Binder mutations and predicted affinity for a hemerythrin-like domain-containing protein

The target is a hemerythrin-like domain-containing protein.

Target sequence: MYGIEILVDEHKNIVEFCKSMKSMCCSIIEGEDADANLVRECVSFGKTYADHLHHGKEEKILFKIMLEKLGPVADKLIRNGMLVEHDLGRLHMNELLEAADRYEKDPSTANKLDIITNASGYATLLNRHIGKEDEVVYTFAERALSAEDKERVDVETKEFDNDPENKANVAKYLEWFEGFRRKYPAR

Starting minibinder: GFMERASRRVSRILPDWKPEDIRVLLEDLRDTYRNTGSVSALRFLLRIVVGEPYADGVLSVVLDEMQ

Structure prediction before any mutation:
């Protein structure tokens, strides 16, 4: 179904972003100064591209319809698994932003470690989370949703992605991501 | 076949589950394994859906009956 194909394509970008964040953390450990402004840009990507745009389509469309239609196995997978992991990702990005602010004011080893902890923690969490969505949750949706409910997901996903503000943000953050990925290629 | 044998054994592990919900669970586990070959994906699904005390028991039955 189209709605899942789009989410899987976005997962490819988020996985590569996570690899680049891990590479940035490796460079900091090897002696590079942490760049608080660049870290804030990573947080902005995480909060907008990965969360508002990507998790927003999951939470407002796909997962919502699955919760309405599919019963207790889906309910547990979504409420106890996927939504919890989305909130942990949000926690990491909030903590990362605060760590960047503290580091800029006081570039201590402890504040640098908080940057590394949350950037690397987010990267590890999201990589495993995406694997579970691709392997388990999306597979379940494809099998269990009716043709009518799949069409509803596809239509609403297209409407979400055709919103002019969402389109502008996708273009903006993918352009930023190309630069970030070149600066910190996956190791 | 697999569905009948696994349902019977899993119902003993999860006696409070409705038969329909056990069938949905087993179909999802089988399809996940066919698509991925990943025991860790099955374990994740089971830990979330049936809970830690039951996950390994159900996993063992499912893998045994898929042989």
């Amino acid at each position: 179904m189209y709605g899942i194909e789009i989410l899987v394509d976005e997962h490819k970008n988020i996985v590569e972003f996570c690899k680049s964040m891990k590479s940035m953390c490796c460079s900091i450990i090897e002696g590079e100064d942490a760049d608080a402004n660049l870290v804030r840009e990573c947080v902005s990507f995480g909060k907008t591209y990965a969360d508002h745009l990507h998790h927003g389509k999951e939470e407002k469309i796909l997962f919502k319809i699955m919760l309405e239609k599919l019963g207790p196995v889906a309910d547990k997978l979504i409420r106890n698994g996927m939504l919890v992991e989305h909130d942990l990702g949000r926690l990491h990005m909030n903590e990362l932003l605060e760590a960047a602010d503290r580091y800029e004011k006081d570039p201590s080893t402890a504040n640098k470690l908080d940057i590394i902890t949350n950037a690397s923690g987010y990267a590890t969490l999201l990589n495993r989370h995406i694997g579970k969505e691709d392997e388990v949750v999306y597979t379940f949706a494809e099998r269990a949703l009716s043709a009518e409910d799949k069409e509803r997901v596809d239509v609403e996903t297209k409407e979400f992605d055709n919103d002019p503000e969402n389109k502008a943000n996708v273009a903006k953050y993918l352009e930023w991501f190309e630069g970030f990925r070149r600066k910190y290629p996956a190791r | 076949g697999f569905m009948e044998r696994a349902s019977r054994r899993v119902s003993r592990i999860l006696p409070d589950w409705k038969p329909e919900d056990i069938r949905v669970l087993l179909e999802d586990l089988r399809d996940t394994y066919r698509n991925t070959g990943s025991v860790s994906a099955l374990r994740f699904l089971l830990r979330i859906v049936v809970g830690e005390p039951y996950a390994d028991g159900v996993l063992s039955v499912v893998l045994d009956e898929m042989q």

All structures and binding effects described here come from computation rather than measurement.

The first trial is D21G, in the binder's second helix, where the aspartate rests against target P72. Predicted affinity falls, and the variant cannot be placed reliably on the target. Glycine has no side chain to meet the proline and tends to loosen a helix, either of which could account for the loss.

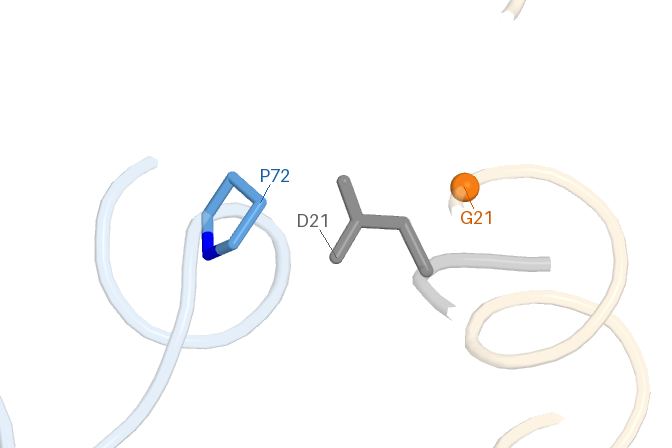
D21G beside target P72, with the old side chain in gray, the new residue in orange and the target in blue. These views use one predicted model apiece and draw its polar contacts as dashes; some don't hold up in repeat predictions, and the text doesn't count them.

A41G/L45K changes two residues in the binder's third helix: A41, which touches target E135, and L45, which touches target V136. Predicted affinity decreases sharply, and no dependable bound structure emerges. Lysine probably brings a charge into a nonpolar contact while glycine weakens the helix, but their effects cannot be separated here.

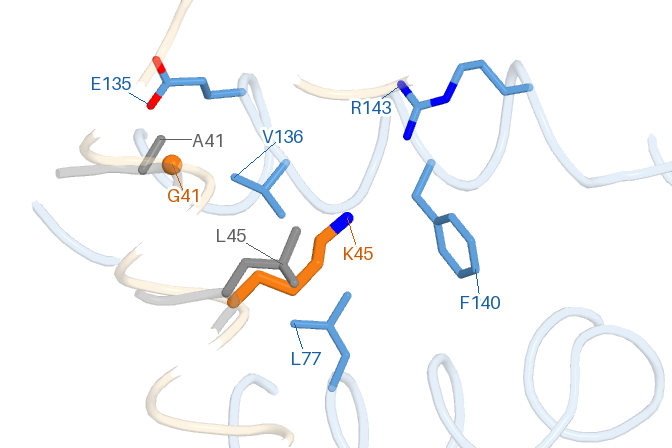
A41G/L45K with target L77, E135, V136, F140 and R143.

L45R alters only the leucine that lies against target V136. This variant is a poorer predicted binder, and its position on the target is uncertain. A likely reason is the cost of taking a long, charged side chain out of water to face a valine.

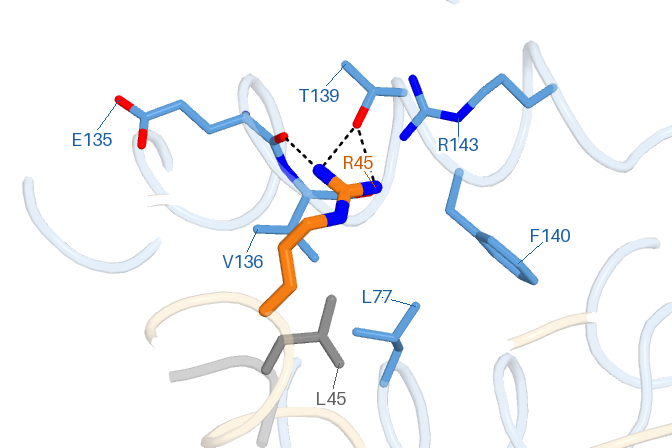
L45R among target residues including L77, V136 and F140.

F44I replaces a third-helix phenylalanine that contacts target L77, M82 and K132. The mutation is predicted to be neutral, so F44 stays. Isoleucine meets target K132 and V136, and contacts shift elsewhere. Binder W17 moves from target V73 to K76, binder L25 replaces V24 against target V73, and target R143 trades a salt bridge with binder E27 for a hydrogen bond with binder T32. These gains and losses may roughly cancel.

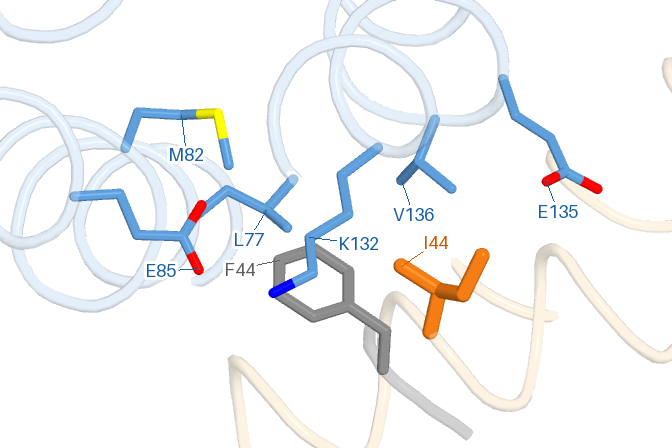
F44I with nearby target residues, including L77, M82, K132 and V136.

Next is V49E, at a third-helix valine lying against target V73 and K76. It is predicted to impair binding severely, and the model finds no convincing placement. Glutamate might seem a good partner for the lysine, but any attraction is probably outweighed by putting a carboxylate against nonpolar V73.

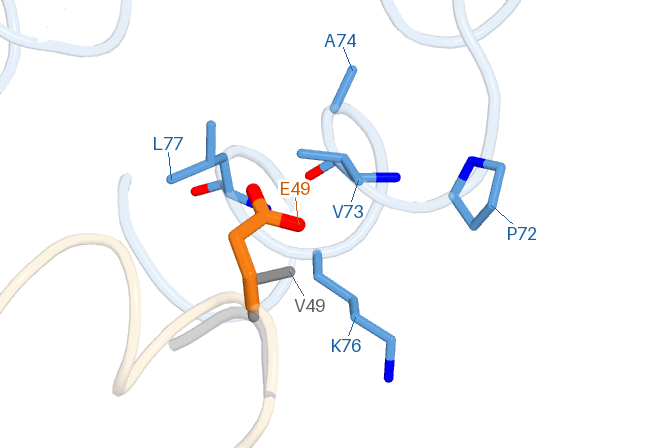
V49E laid onto the earlier design's pose, with target P72, V73, A74, K76 and L77.

F44L puts leucine in place of the ring that touches target L77, M82 and K132. Predicted affinity decreases, leaving no trustworthy complex to inspect. Since isoleucine is tolerated here, losing the ring cannot be the whole reason, and the contacts do not explain why the two isomers differ.

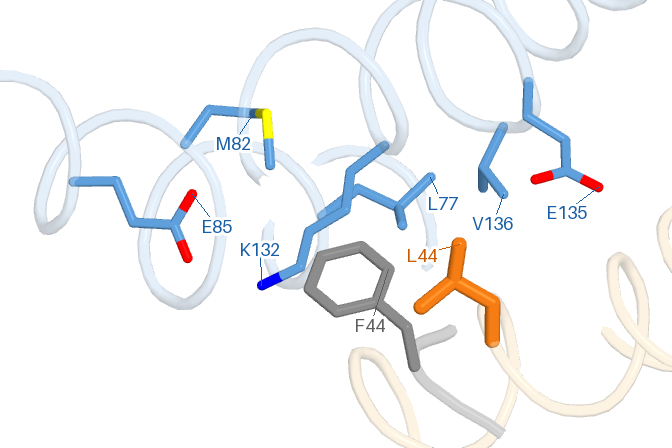
F44L near target L77, M82, E85, K132, E135 and V136.

D28L changes a second-helix aspartate that sits against target F140. Predicted affinity rises greatly, and this becomes the best design so far. Leucine touches the same phenylalanine, so the gain probably comes from better chemistry at an existing contact. Aspartate gives up favorable interactions with water to approach the ring, whereas leucine benefits from being buried against it.

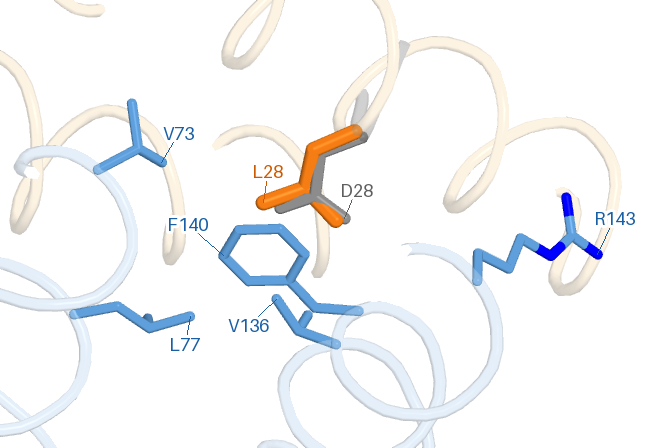
D28L with target F140 and neighboring V73, L77, V136 and R143.

With L28 carried forward, D31W/N35Y puts two aromatics on the second helix. Binder D31 now forms a salt bridge with target R143 as well as lying against it, while binder N35 only grazes target T139. The pair is predicted to be deleterious. Tryptophan still touches R143 but cannot pair with its charge, and tyrosine makes little more of T139 than asparagine does. The lost salt bridge is a plausible cause, though neither mutation is tested alone.

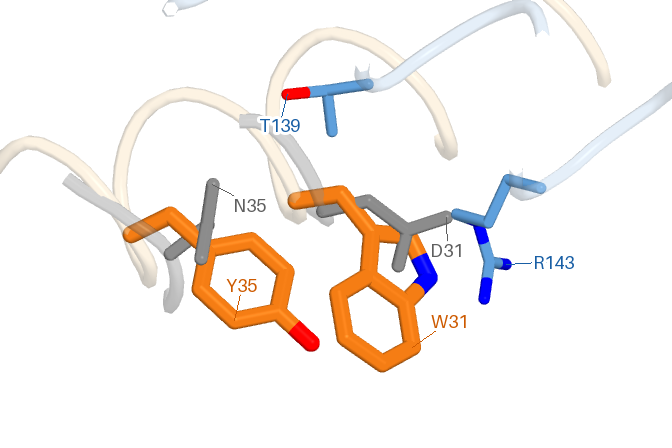
D31W/N35Y alongside target T139 and R143.

L45F enlarges the binder side chain facing target V136. The result is a poorer predicted binder than the best design so far. Phenylalanine reaches target V73 and L77 as well as V136, but binder V24 loses contact with target F140. The ring may be too bulky, pushing the neighboring helix out of place even as it touches more of the target.

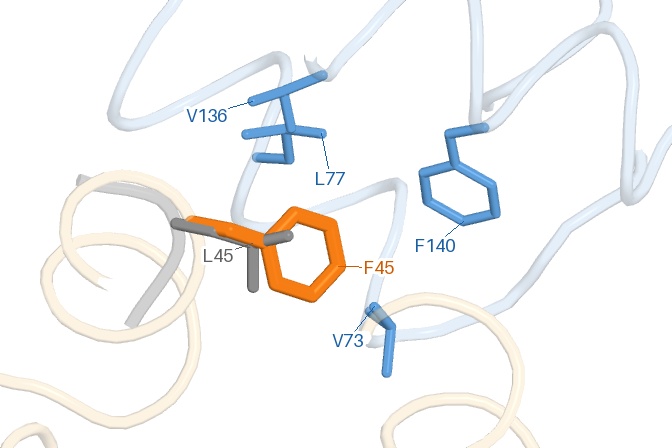
L45F surrounded by target V73, L77, V136 and F140.

D64E lies in the binder's fourth helix, where the aspartate has no consistent contact with the target. Predicted affinity is essentially unchanged, and the mutation is not kept. Glutamate finds no partner either, as one would expect for a conservative swap away from the interface.

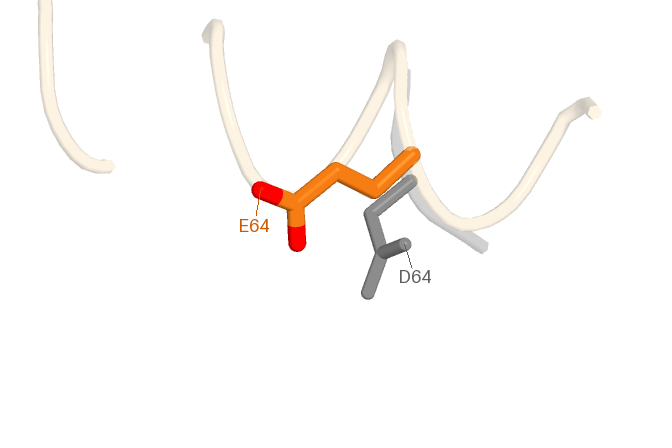
D64E, with no target residue close enough to draw.

D31P/L45H replaces both the aspartate paired with target R143 and the leucine against target V136. Predicted affinity falls steeply. Proline touches R143 without a salt bridge, and histidine meets target K132 and V136. Binder E27 gains a backbone hydrogen bond with R143 and binder T32 reaches V136, but binder F44 loses target L77 and M82. Proline may distort the second helix, and histidine may be too polar for its surroundings; either or both could be responsible.

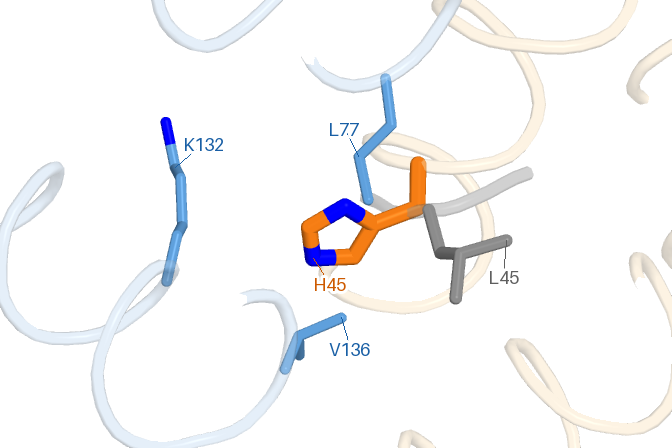
The L45H mutation with target L77, K132 and V136.

L28I exchanges the leucine on target F140 for its isomer. Predicted affinity holds about level, so L28 remains. Isoleucine keeps the F140 contact, suggesting that nonpolar character matters more here than where the side chain branches.

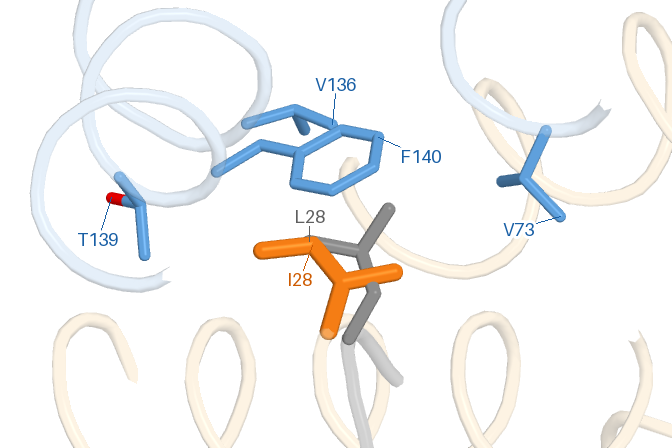
L28I near target V73, V136, T139 and F140.

I48A shortens a third-helix residue that contacts target L77, N80 and G81. It is predicted to improve binding and joins L28 in the best design so far. Alanine still touches L77 and makes a backbone hydrogen bond with N80, while binder F44 gains contacts with target G81 and V136. The smaller side chain probably lets the helix settle closer to the target.

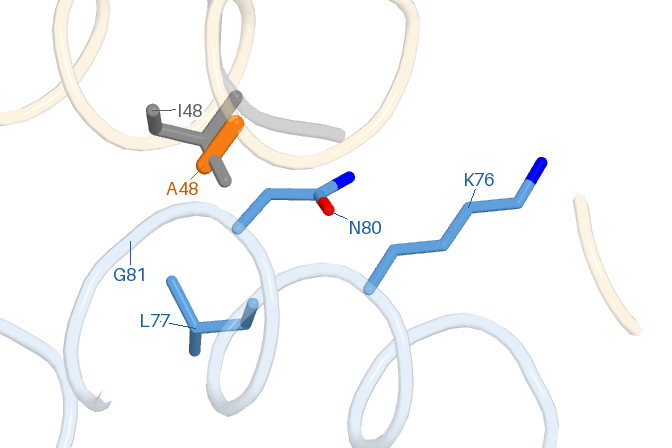
I48A facing target K76, L77, N80 and G81.

On that background, L45I changes the branching of the leucine against target V136. Predicted affinity increases, and I45 is carried forward. V136 remains the partner, so the contacts alone do not explain the gain. Isoleucine may simply fit more snugly, without the charge, polarity or extra bulk of the other replacements tried here.

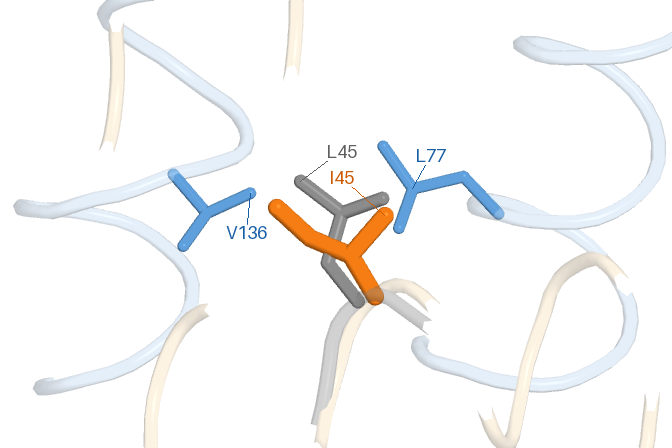
L45I beside target L77 and V136.

N35R/A41L changes two lightly engaged binder residues: N35 now just brushes target R143, and A41 skims target E135 and V136. The double mutant is a better predicted binder, and both mutations are kept. Arginine forms a salt bridge with E135 and a hydrogen bond to its backbone, and it also lies against target T139 and hydrogen bonds to it. Leucine nestles against target K132, E135 and V136. Either the polar network or the fuller packing could supply the gain.

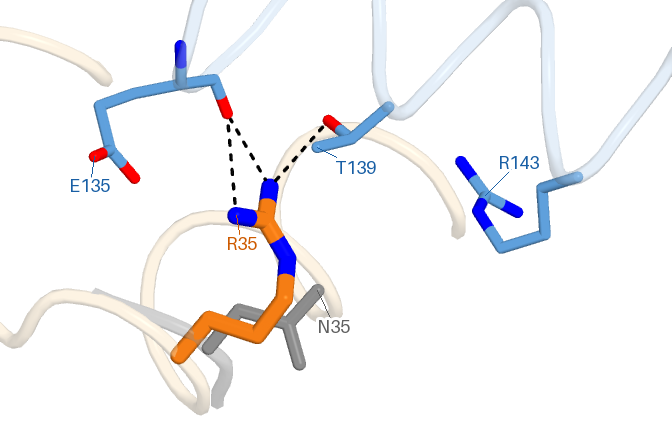
The N35R mutation with target E135, T139 and R143.

R35P removes that arginine, which links the second helix to target E135 and T139. The change is predicted to be neutral, and R35 stays. Proline makes no lasting target contact, and binder V24 loses a contact with target F140 that it regained in the previous trial. The arginine's network therefore seems to add little overall, perhaps because exposed polar groups are already well served by water. This points indirectly to A41L as the source of the earlier gain.

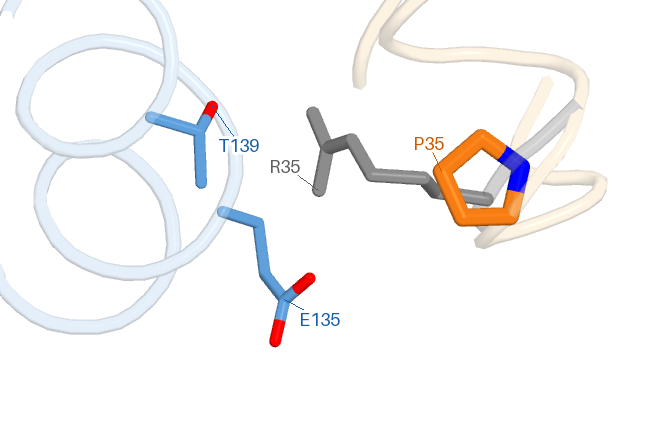
R35P near target E135 and T139.

E27D shortens a second-helix glutamate that has no persistent target contact in the best design so far. Predicted affinity stays about the same, and E27 is retained. Aspartate does form a salt bridge with target R143, but that arginine already pairs with binder D31, so a second acid may have little to offer.

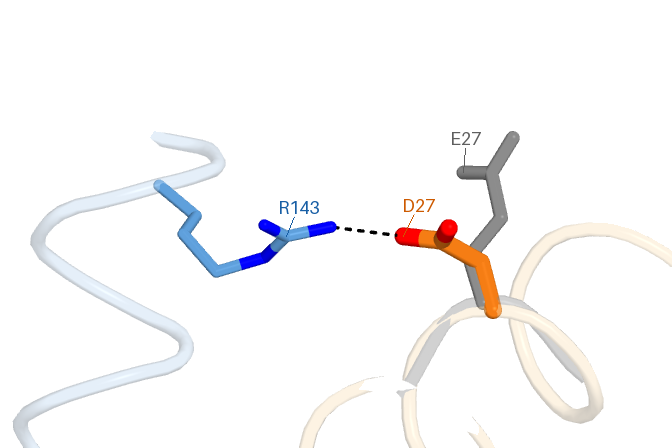
E27D next to target R143.

W17K/R35V replaces a binder loop tryptophan that rests on target V73, along with the arginine bonded to target E135 and T139. Together they are predicted to impair binding and are not kept. Neither new residue holds a contact with the target. Because R35P loses the same arginine bonds at little cost, the loss of tryptophan's nonpolar cover over V73 is the likelier cause, although an effect of valine at 35 cannot be excluded.

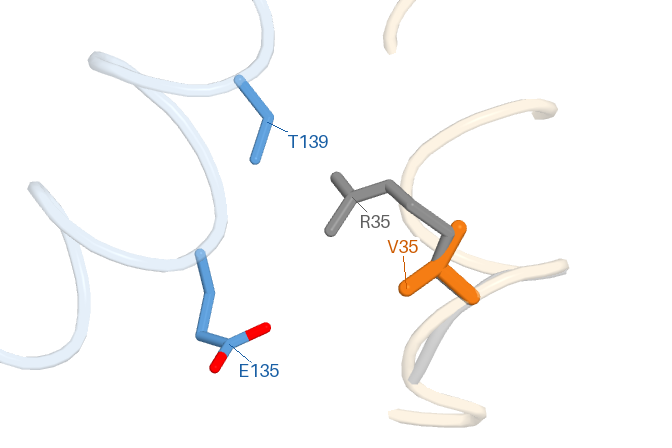
The R35V mutation with target E135 and T139.

The best design overall is D28L/N35R/A41L/L45I/I48A. Its predicted affinity is far higher than that of the starting design, and its interface is modelled with confidence.

Final sequence: GFMERASRRVSRILPDWKPEDIRVLLELLRDTYRRTGSVSLLRFILRAVVGEPYADGVLSVVLDEMQ

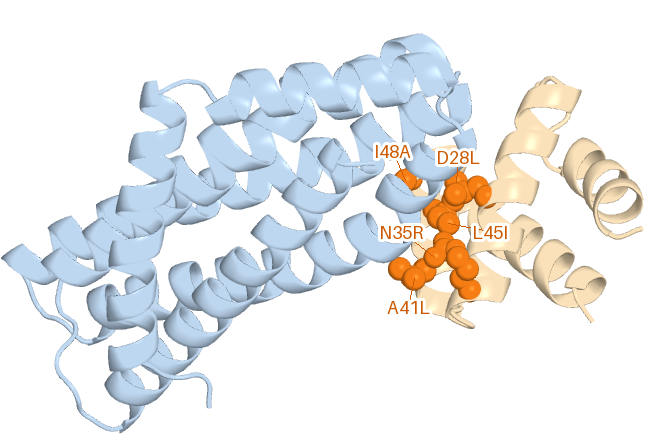
The whole final complex, with the target in pale blue, the binder in pale orange and the side chains that differ from the start as orange spheres.

The predictions favor a binder whose second and third helices cover the target's nonpolar surface at V73, L77, V136 and F140 with side chains of the right size. Binder position 28 does well with leucine or isoleucine against target F140, and position 45 does best with isoleucine against target V136. Alanine is preferred to isoleucine at 48, beside target N80, and leucine probably helps at 41. Phenylalanine suits 44, where isoleucine is tolerated but leucine is disfavored. Binder W17, V24 and V49 complete the cover around target V73.

Among the polar positions, the predictions favor keeping binder D21 against target P72 and probably binder D31 paired with target R143, while extra salt bridges from 27 or 35 appear to add little. They argue against charge at 28, 45 and 49, a bulky ring at 45 and glycine at 21. Glycine at 41 and proline at 31 also look risky, although each appears only alongside a mutation at 45.